Target, an AraC-type DNA-binding protein from Ekhidna: MYTQEKGLKEELLIVDAMIKLKTAGKPQKFVMVPDNKAEIIIPLDGDLTLKSIGSVRSLKMTYGNIYFLMPRRRGAEILLNEGVKSLILKINPIYARSIALKLKELCNGVFAMGRSEMMVKALKNAFDHNDVYQASDLIQEMCAMGMEVFNYNMTILDSIDQIRHTSGTISVKEIYSSLNVSKSKLEQHFNKEIGLTPKEFCRIEKINCFINSYNENEEQSLTELTYQCGYYDQSHLIKDFKYFLDTSPKKFFISQ

Starting minibinder: MRRPLFELTARDEDGDLEIEVFDLSDEAREILAGIDDDDDDERRRKIRELRRMALANFNFGFPR

Predicted starting complex, target first:
Amino acid sequence: MYTQEKGLKEELLIVDAMIKLKTAGKPQKFVMVPDNKAEIIIPLDGDLTLKSIGSVRSLKMTYGNIYFLMPRRRGAEILLNEGVKSLILKINPIYARSIALKLKELCNGVFAMGRSEMMVKALKNAFDHNDVYQASDLIQEMCAMGMEVFNYNMTILDSIDQIRHTSGTISVKEIYSSLNVSKSKLEQHFNKEIGLTPKEFCRIEKINCFINSYNENEEQSLTELTYQCGYYDQSHLIKDFKYFLDTSPKKFFISQ
Amino acid sequence: MRRPLFELTARDEDGDLEIEVFDLSDEAREILAGIDDDDDDERRRKIRELRRMALANFNFGFPR
Repeated sequence: MYTQEKGLKEELLIVDAMIKLKTAGKPQKFVMVPDNKAEIIIPLDGDLTLKSIGSVRSLKMTYGNIYFLMPRRRGAEILLNEGVKSLILKINPIYARSIALKLKELCNGVFAMGRSEMMVKALKNAFDHNDVYQASDLIQEMCAMGMEVFNYNMTILDSIDQIRHTSGTISVKEIYSSLNVSKSKLEQHFNKEIGLTPKEFCRIEKINCFINSYNENEEQSLTELTYQCGYYDQSHLIKDFKYFLDTSPKKFFISQ
Repeated sequence: MRRPLFELTARDEDGDLEIEVFDLSDEAREILAGIDDDDDDERRRKIRELRRMALANFNFGFPR
């Protein structure tokens, strides 16, 4: 039986990264790659539209509202009008269920975290003055509220650590064997706490490793990177790009 | 004194979209604080690691 610890350990950071988005005089569109993180999206000026790859539905995210996104199985298109300012916060997935349980789901995997014009206005002011430390402080205060009710599963934390340490190349069998749990129990915990299977989590880590390595060193061939990131061959890499992003590696990087 | 934060900035070719990524992890902050300006090879290696870590927090593509 897995044991959950309540609260946040002093050294665990709930927010891994803060991303500032800004558009100038033209509307823009990009695809967020699934990355095993939960997300908070905060429109600060203007509106964003989110559309999961493979879906016909889109969600308009508007000023004053704060949105929470569970880790995604598929990539997501973000459409931004001209003159948009927004924050995206990357949340450690071990907290995802605890956060989502308190929220109303708007569409598959996207939740209304609340409406707070005061908090959004304060974040916009910090954004506009390039006061990264004030923005970070406001964000951590927002996330720290209710930390005593944010539960996480130690089996999930340990699994994620092993998956990240191996950049997703560890097998699911190695994970559940090392933790002395059944495959079925590990899968139940991942589904409940993250909303992905352990295998999907590993595959997402691998595709992110590939994308990151490619962007870091454009001189390496796709073949070299494929093997370096633990893919058996290019057909396995191509299958994952199709599954997660509905594209090929070649098309994905040419469009950059 | 506030600890430094590693920032990565990306812009599209026309400059119409700007993305700034701030790595908030203790690991990135420790690497950044430990950079020795007198060792160029170590500094470059640590900056590459910080860049890799920041990119791993936000991978994206442009549809076409």

All structures and effects on binding here are computed from a model's assessment of the interface, not measured.

## Mutant 1

Binder G61 forms a backbone hydrogen bond with target V31. What does G61->Y do to the starting design?

Result: It is strongly disfavored by the calculation, and no reliable complex emerges. A bulky ring probably cannot fit where this strand meets the target.

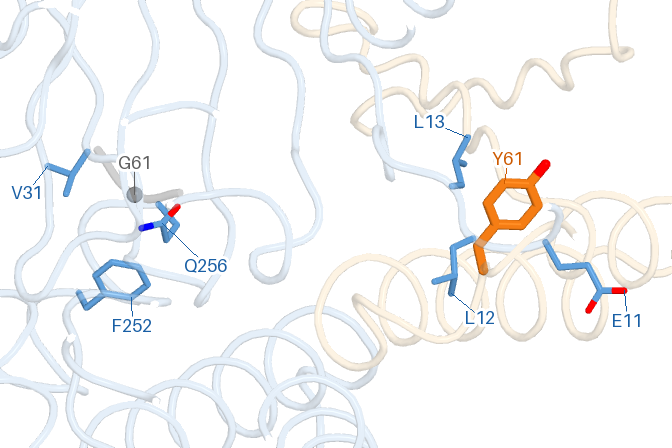
G61->Y overlaid on the earlier pose near target V31 and F252, with the old residue gray, the new orange and the target's blue. Dashes in these pictures mark polar contacts in a single prediction; only those that persist from model to model count as bonds in the text.

## Mutant 2

Binder F22 pairs with the backbone of target M18 and rests against M18, K20 and V132. How does F22->M fare?

Result: It badly underperforms in silico, with no dependable placement. Flexible methionine may be a poor substitute for the flat ring.

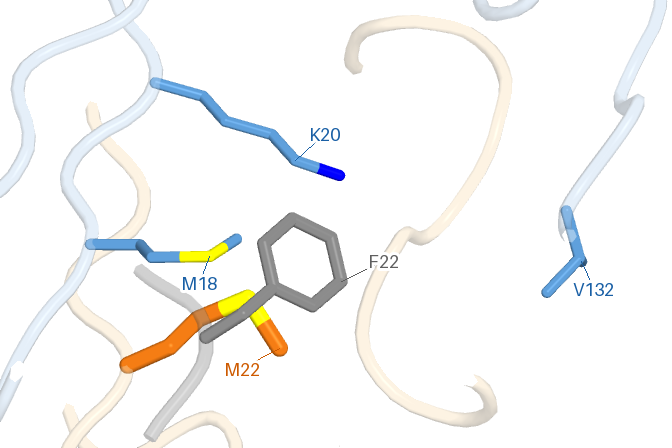
F22->M beside target M18, K20 and V132.

## Mutant 3

Binder D12 grazes target Q28, binder E13 has no steady partner, and binder D23 brushes target D16. What follows from D12->E, E13->D and D23->I?

Result: The predicted effect is strongly negative, and the binder's position becomes uncertain. The sparse original contacts do not explain this.

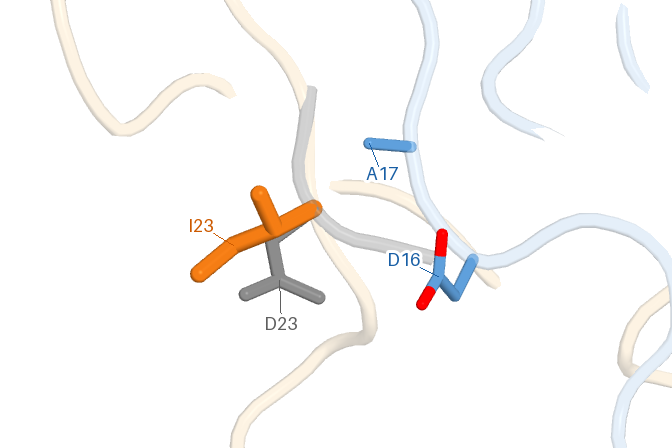
D23->I beside target D16 and A17.

## Mutant 4

Binder I19 touches target L21. Binder N59 hydrogen-bonds to target V33 and N208 and touches I211, while binder P63 lies against target K29, F30 and V31. What do I19->A, N59->I and P63->E do?

Result: The trio is heavily disfavored by the calculation and yields no trustworthy structure. Lost nonpolar surface or the missing asparagine amide could be responsible.

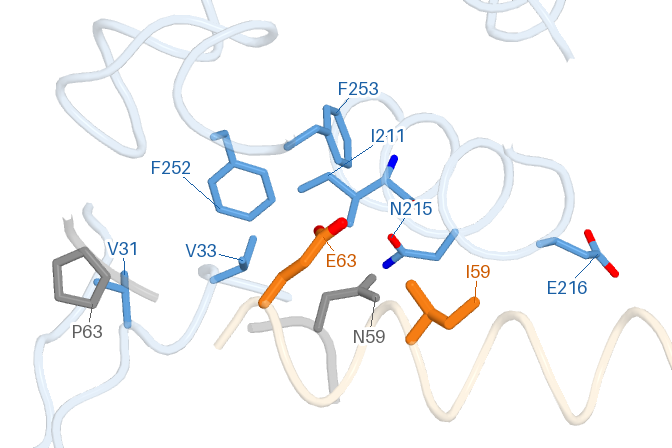
N59->I and P63->E overlaid on the earlier pose near target V31, V33 and I211.

## Mutant 5

What if the binder's proline beside target K29, F30 and V31 is replaced alone, by P63->R?

Result: The predicted effect is about neutral, so the starting design remains the running best. Arginine only skims target S255, suggesting that the proline's contacts are dispensable.

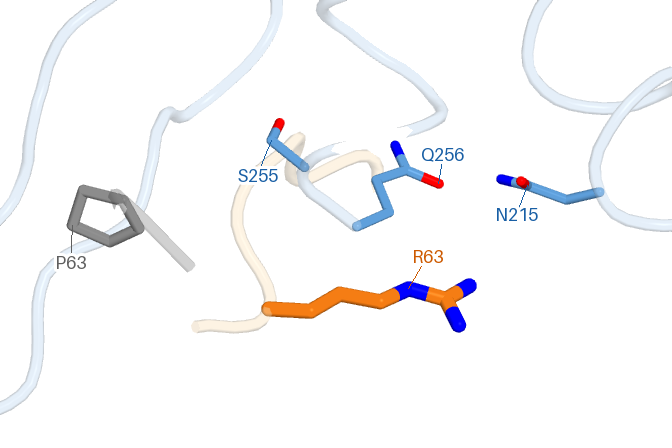
P63->R near target S255 and Q256, with the old binder overlaid on the new pose.

## Mutant 6

Binder F62 leans on target F30, and its backbone hydrogen-bonds to target S255. How does F62->N compare?

Result: It underperforms by a wide margin in silico, without a clear binding mode. A small polar amide probably cannot replace the aromatic packing.

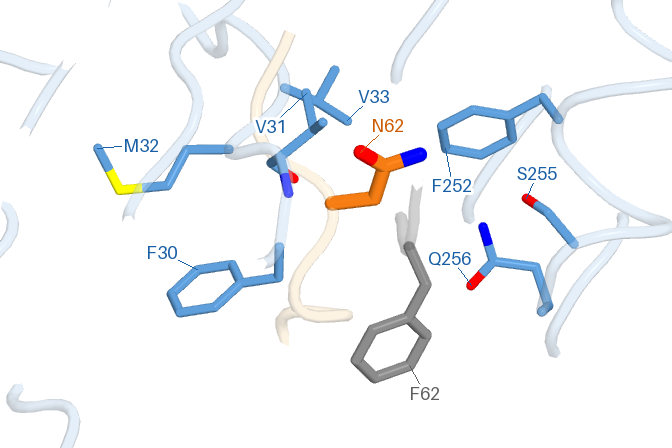
F62->N overlaid on the earlier pose near target F30 and S255.

## Mutant 7

Binder S25, in a loop, makes only glancing contact with target D16. What is the effect of S25->K?

Result: The calculation sharply disfavors it and cannot place the binder reliably. So slight a contact offers no explanation.

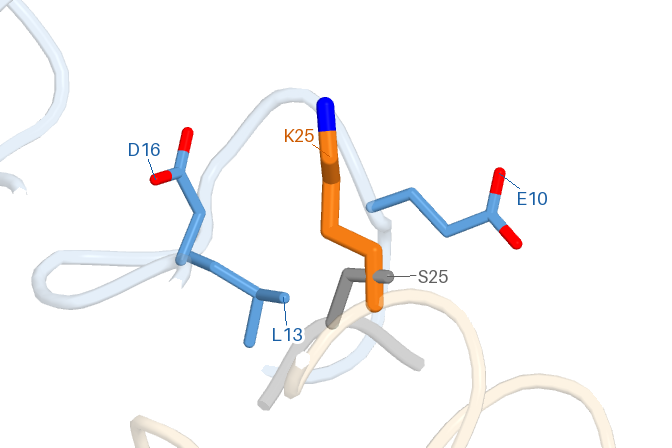
S25->K beside target E10, L13 and D16.

## Mutant 8

Binder D16, in a loop, bonds to the backbone of target A24 and touches K26 and Q28. What happens with D16->P?

Result: A large negative effect is predicted, with no settled complex. Proline lacks an amide hydrogen and restricts the backbone, either of which could disrupt the pairing.

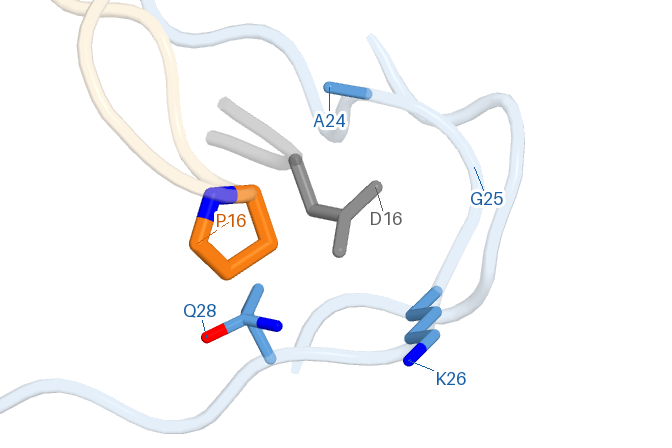
Binder D16->P beside target A24, K26 and Q28.

## Mutant 9

Binder F60 sits in a strand against target F30. How does F60->I perform?

Result: It severely underperforms in silico, and its docking is uncertain. Isoleucine is still hydrophobic, but may be too short or too branched for this spot.

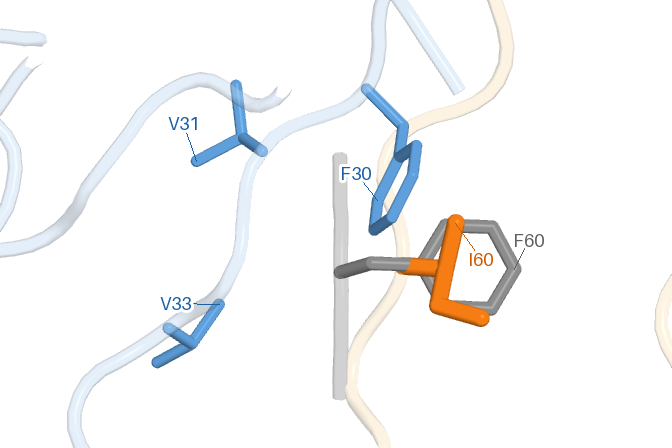
F60->I beside target F30, V31 and V33.

## Mutant 10

On the binder's second helix, L55 grazes target N212, and N57 touches target A17 and hydrogen-bonds to K37. Binder F60 meets target F30. What comes of L55->R, N57->R and F60->M?

Result: The combination is favored by the calculation and becomes the running best. Binder R57 keeps the contact with target A17 and forms a salt bridge to target D16, though it lies near the like-charged K37. Binder M60 reaches target F30 and M32, while binder R55 has no steady partner.

Elsewhere, binder F22 trades target K20 for F127, and binder L24 gains target M18. Binder E20 loses its salt bridge to target K20, and binder F62 its bond to target S255. The new charge pair and methionine's flexible reach may help, but no change is tested alone.

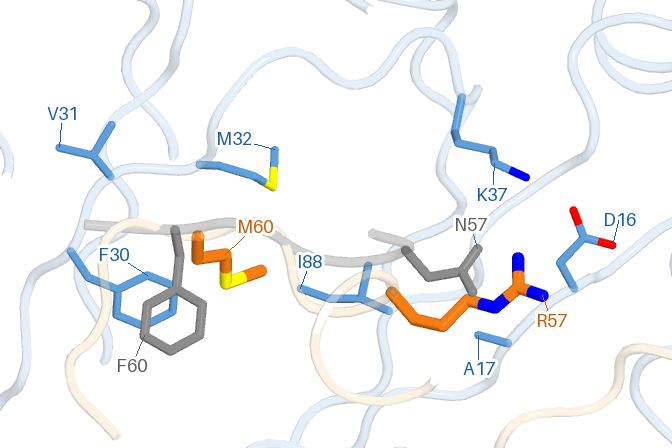
N57->R and F60->M beside target D16, A17, F30, M32 and K37.

## Mutant 11

Binder D16 and E18 pair with the backbone at target A24 and K22, respectively, and binder L17 covers target Q28 and F30. How do D16->V, L17->D and E18->D affect the new running best?

Result: The predicted effect is steeply negative, leaving no credible arrangement. Aspartate suits strands poorly and would put a charge by target F30, though the causes cannot be separated.

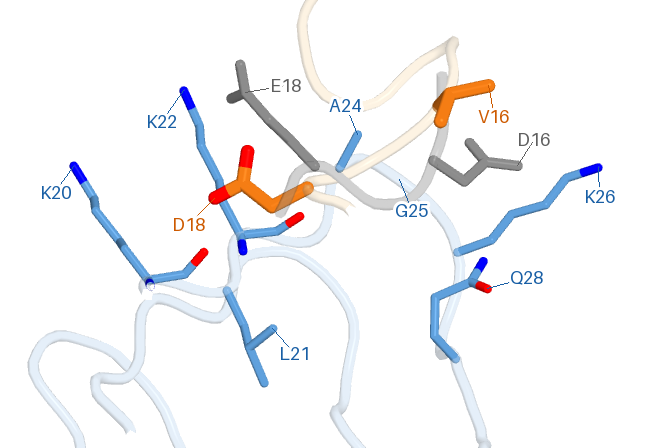
Binder E18->D and D16->V overlaid on the earlier pose near target K22, A24 and K26.

## Mutant 12

Binder P4 brushes target Y133, and binder R52 touches target E216. Binder L24 lies along target V15 to M18, bonding to the backbone of D16 there. What about P4->K, L24->G and R52->E?

Result: These are strongly disfavored by the calculation, with no reliable fit. Removing leucine's packing and placing an acid near target E216 are both plausible causes.

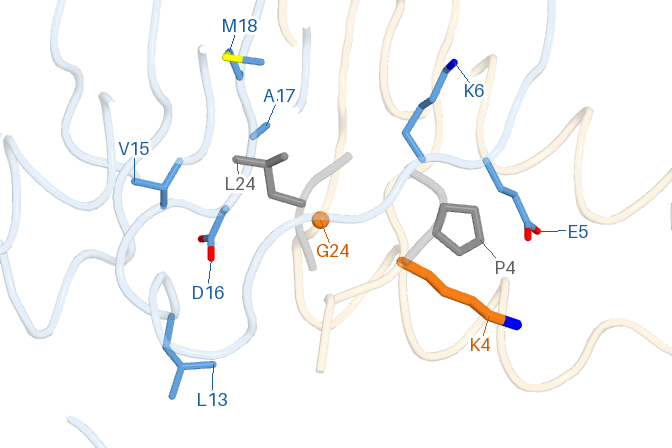
L24->G and P4->K with target V15, D16, A17 and M18.

## Mutant 13

Binder F22 now nestles against target M18, F127 and V132. What does F22->W do?

Result: It underperforms in silico. Tryptophan keeps the backbone bond and the contacts with target M18 and V132, but loses F127. A salt bridge from binder D16 to target K26 and hydrogen bonds to target S255 and Q256 appear without compensating. Given the methionine result too, this patch seems to prefer phenylalanine's shape.

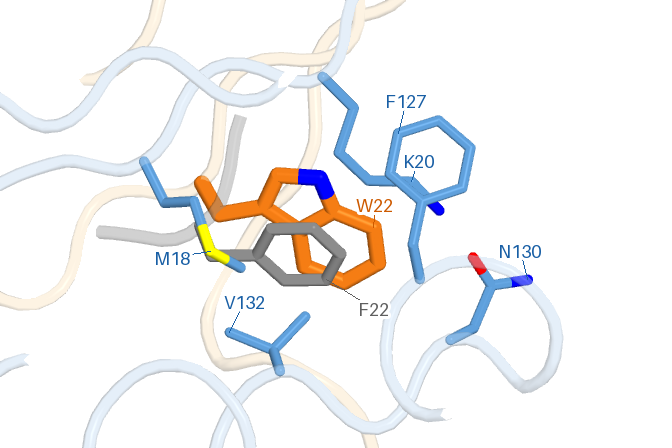
F22->W beside target M18, F127 and V132.

## Mutant 14

In the running best, binder P63 only just reaches target Q256. How does P63->I fare?

Result: It outperforms the running best in silico and is carried forward. Isoleucine bonds to the backbone of target K29 and contacts K29, F30, V31 and E77. Binder F62 regains its bond to target S255 and binder R57 settles against target D16, while binder R3 loses its bond to target Y133.

Replacing proline frees a backbone amide, but arginine did that without benefit in the starting design. Isoleucine's nonpolar, strand-friendly side chain therefore probably matters too.

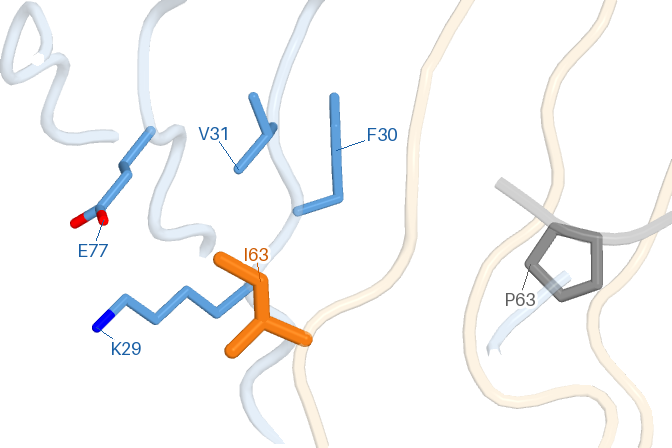
P63->I near target K29, F30, V31 and E77, with the old binder overlaid on the new pose.

## Mutant 15

Binder R57 forms a salt bridge with target D16, while binder G61 and I63 pair with the backbone at target V31 and K29. What follows from R57->N, G61->L and I63->P?

Result: The predicted effect is very negative, and the complex is left unresolved. Two changes restore starting residues, so crowding at position 61 is a likely cause, as with tyrosine, though the reversions may contribute.

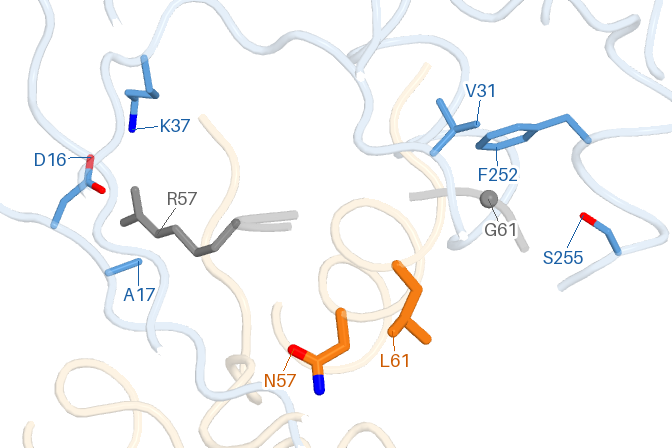
R57->N and G61->L overlaid on the earlier pose near target D16, V31 and F252.

## What the predictions favor

The overall best is mutant 14, which carries L55->R, N57->R, F60->M and P63->I and far outperforms the start in silico, with a confidently predicted interface.

Its sequence: MRRPLFELTARDEDGDLEIEVFDLSDEAREILAGIDDDDDDERRRKIRELRRMARARFNMGFIR

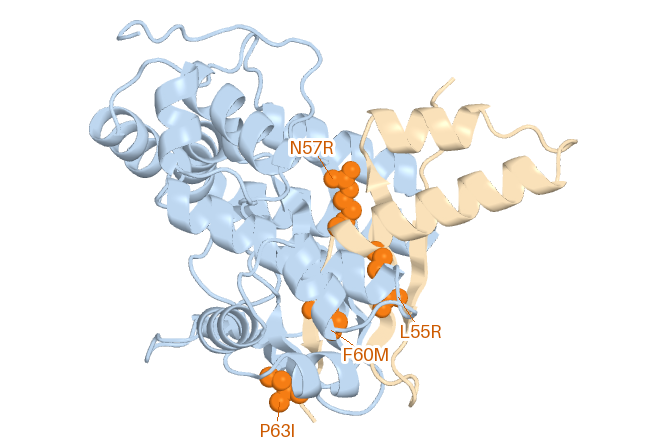
The final complex, with the target pale blue, the binder pale orange and side chains that differ from the start as orange spheres.

The predictions favor backbone pairing along two stretches of the target. Binder residues 16 to 24 run antiparallel to target D16 to A24, and binder N59, G61 and I63 pair with target V33, V31 and K29.

Nonpolar side chains cover these pairings. Binder F22 fits target M18, F127 and V132, and binder L24 lies by target V15 to M18. Binder L17, F58, M60 and I63 gather around target F30. At the edges, binder R2, R52 and R57 meet the target's acidic D137, E216 and D16, though their individual worth is untested.

On the binder, the calculations favor phenylalanine at 22 and 62, glycine at 61 and isoleucine at 63, and accept methionine or phenylalanine at 60. They argue against proline at 16, methionine or tryptophan at 22, lysine at 25, isoleucine at 60, bulk at 61 and asparagine at 62.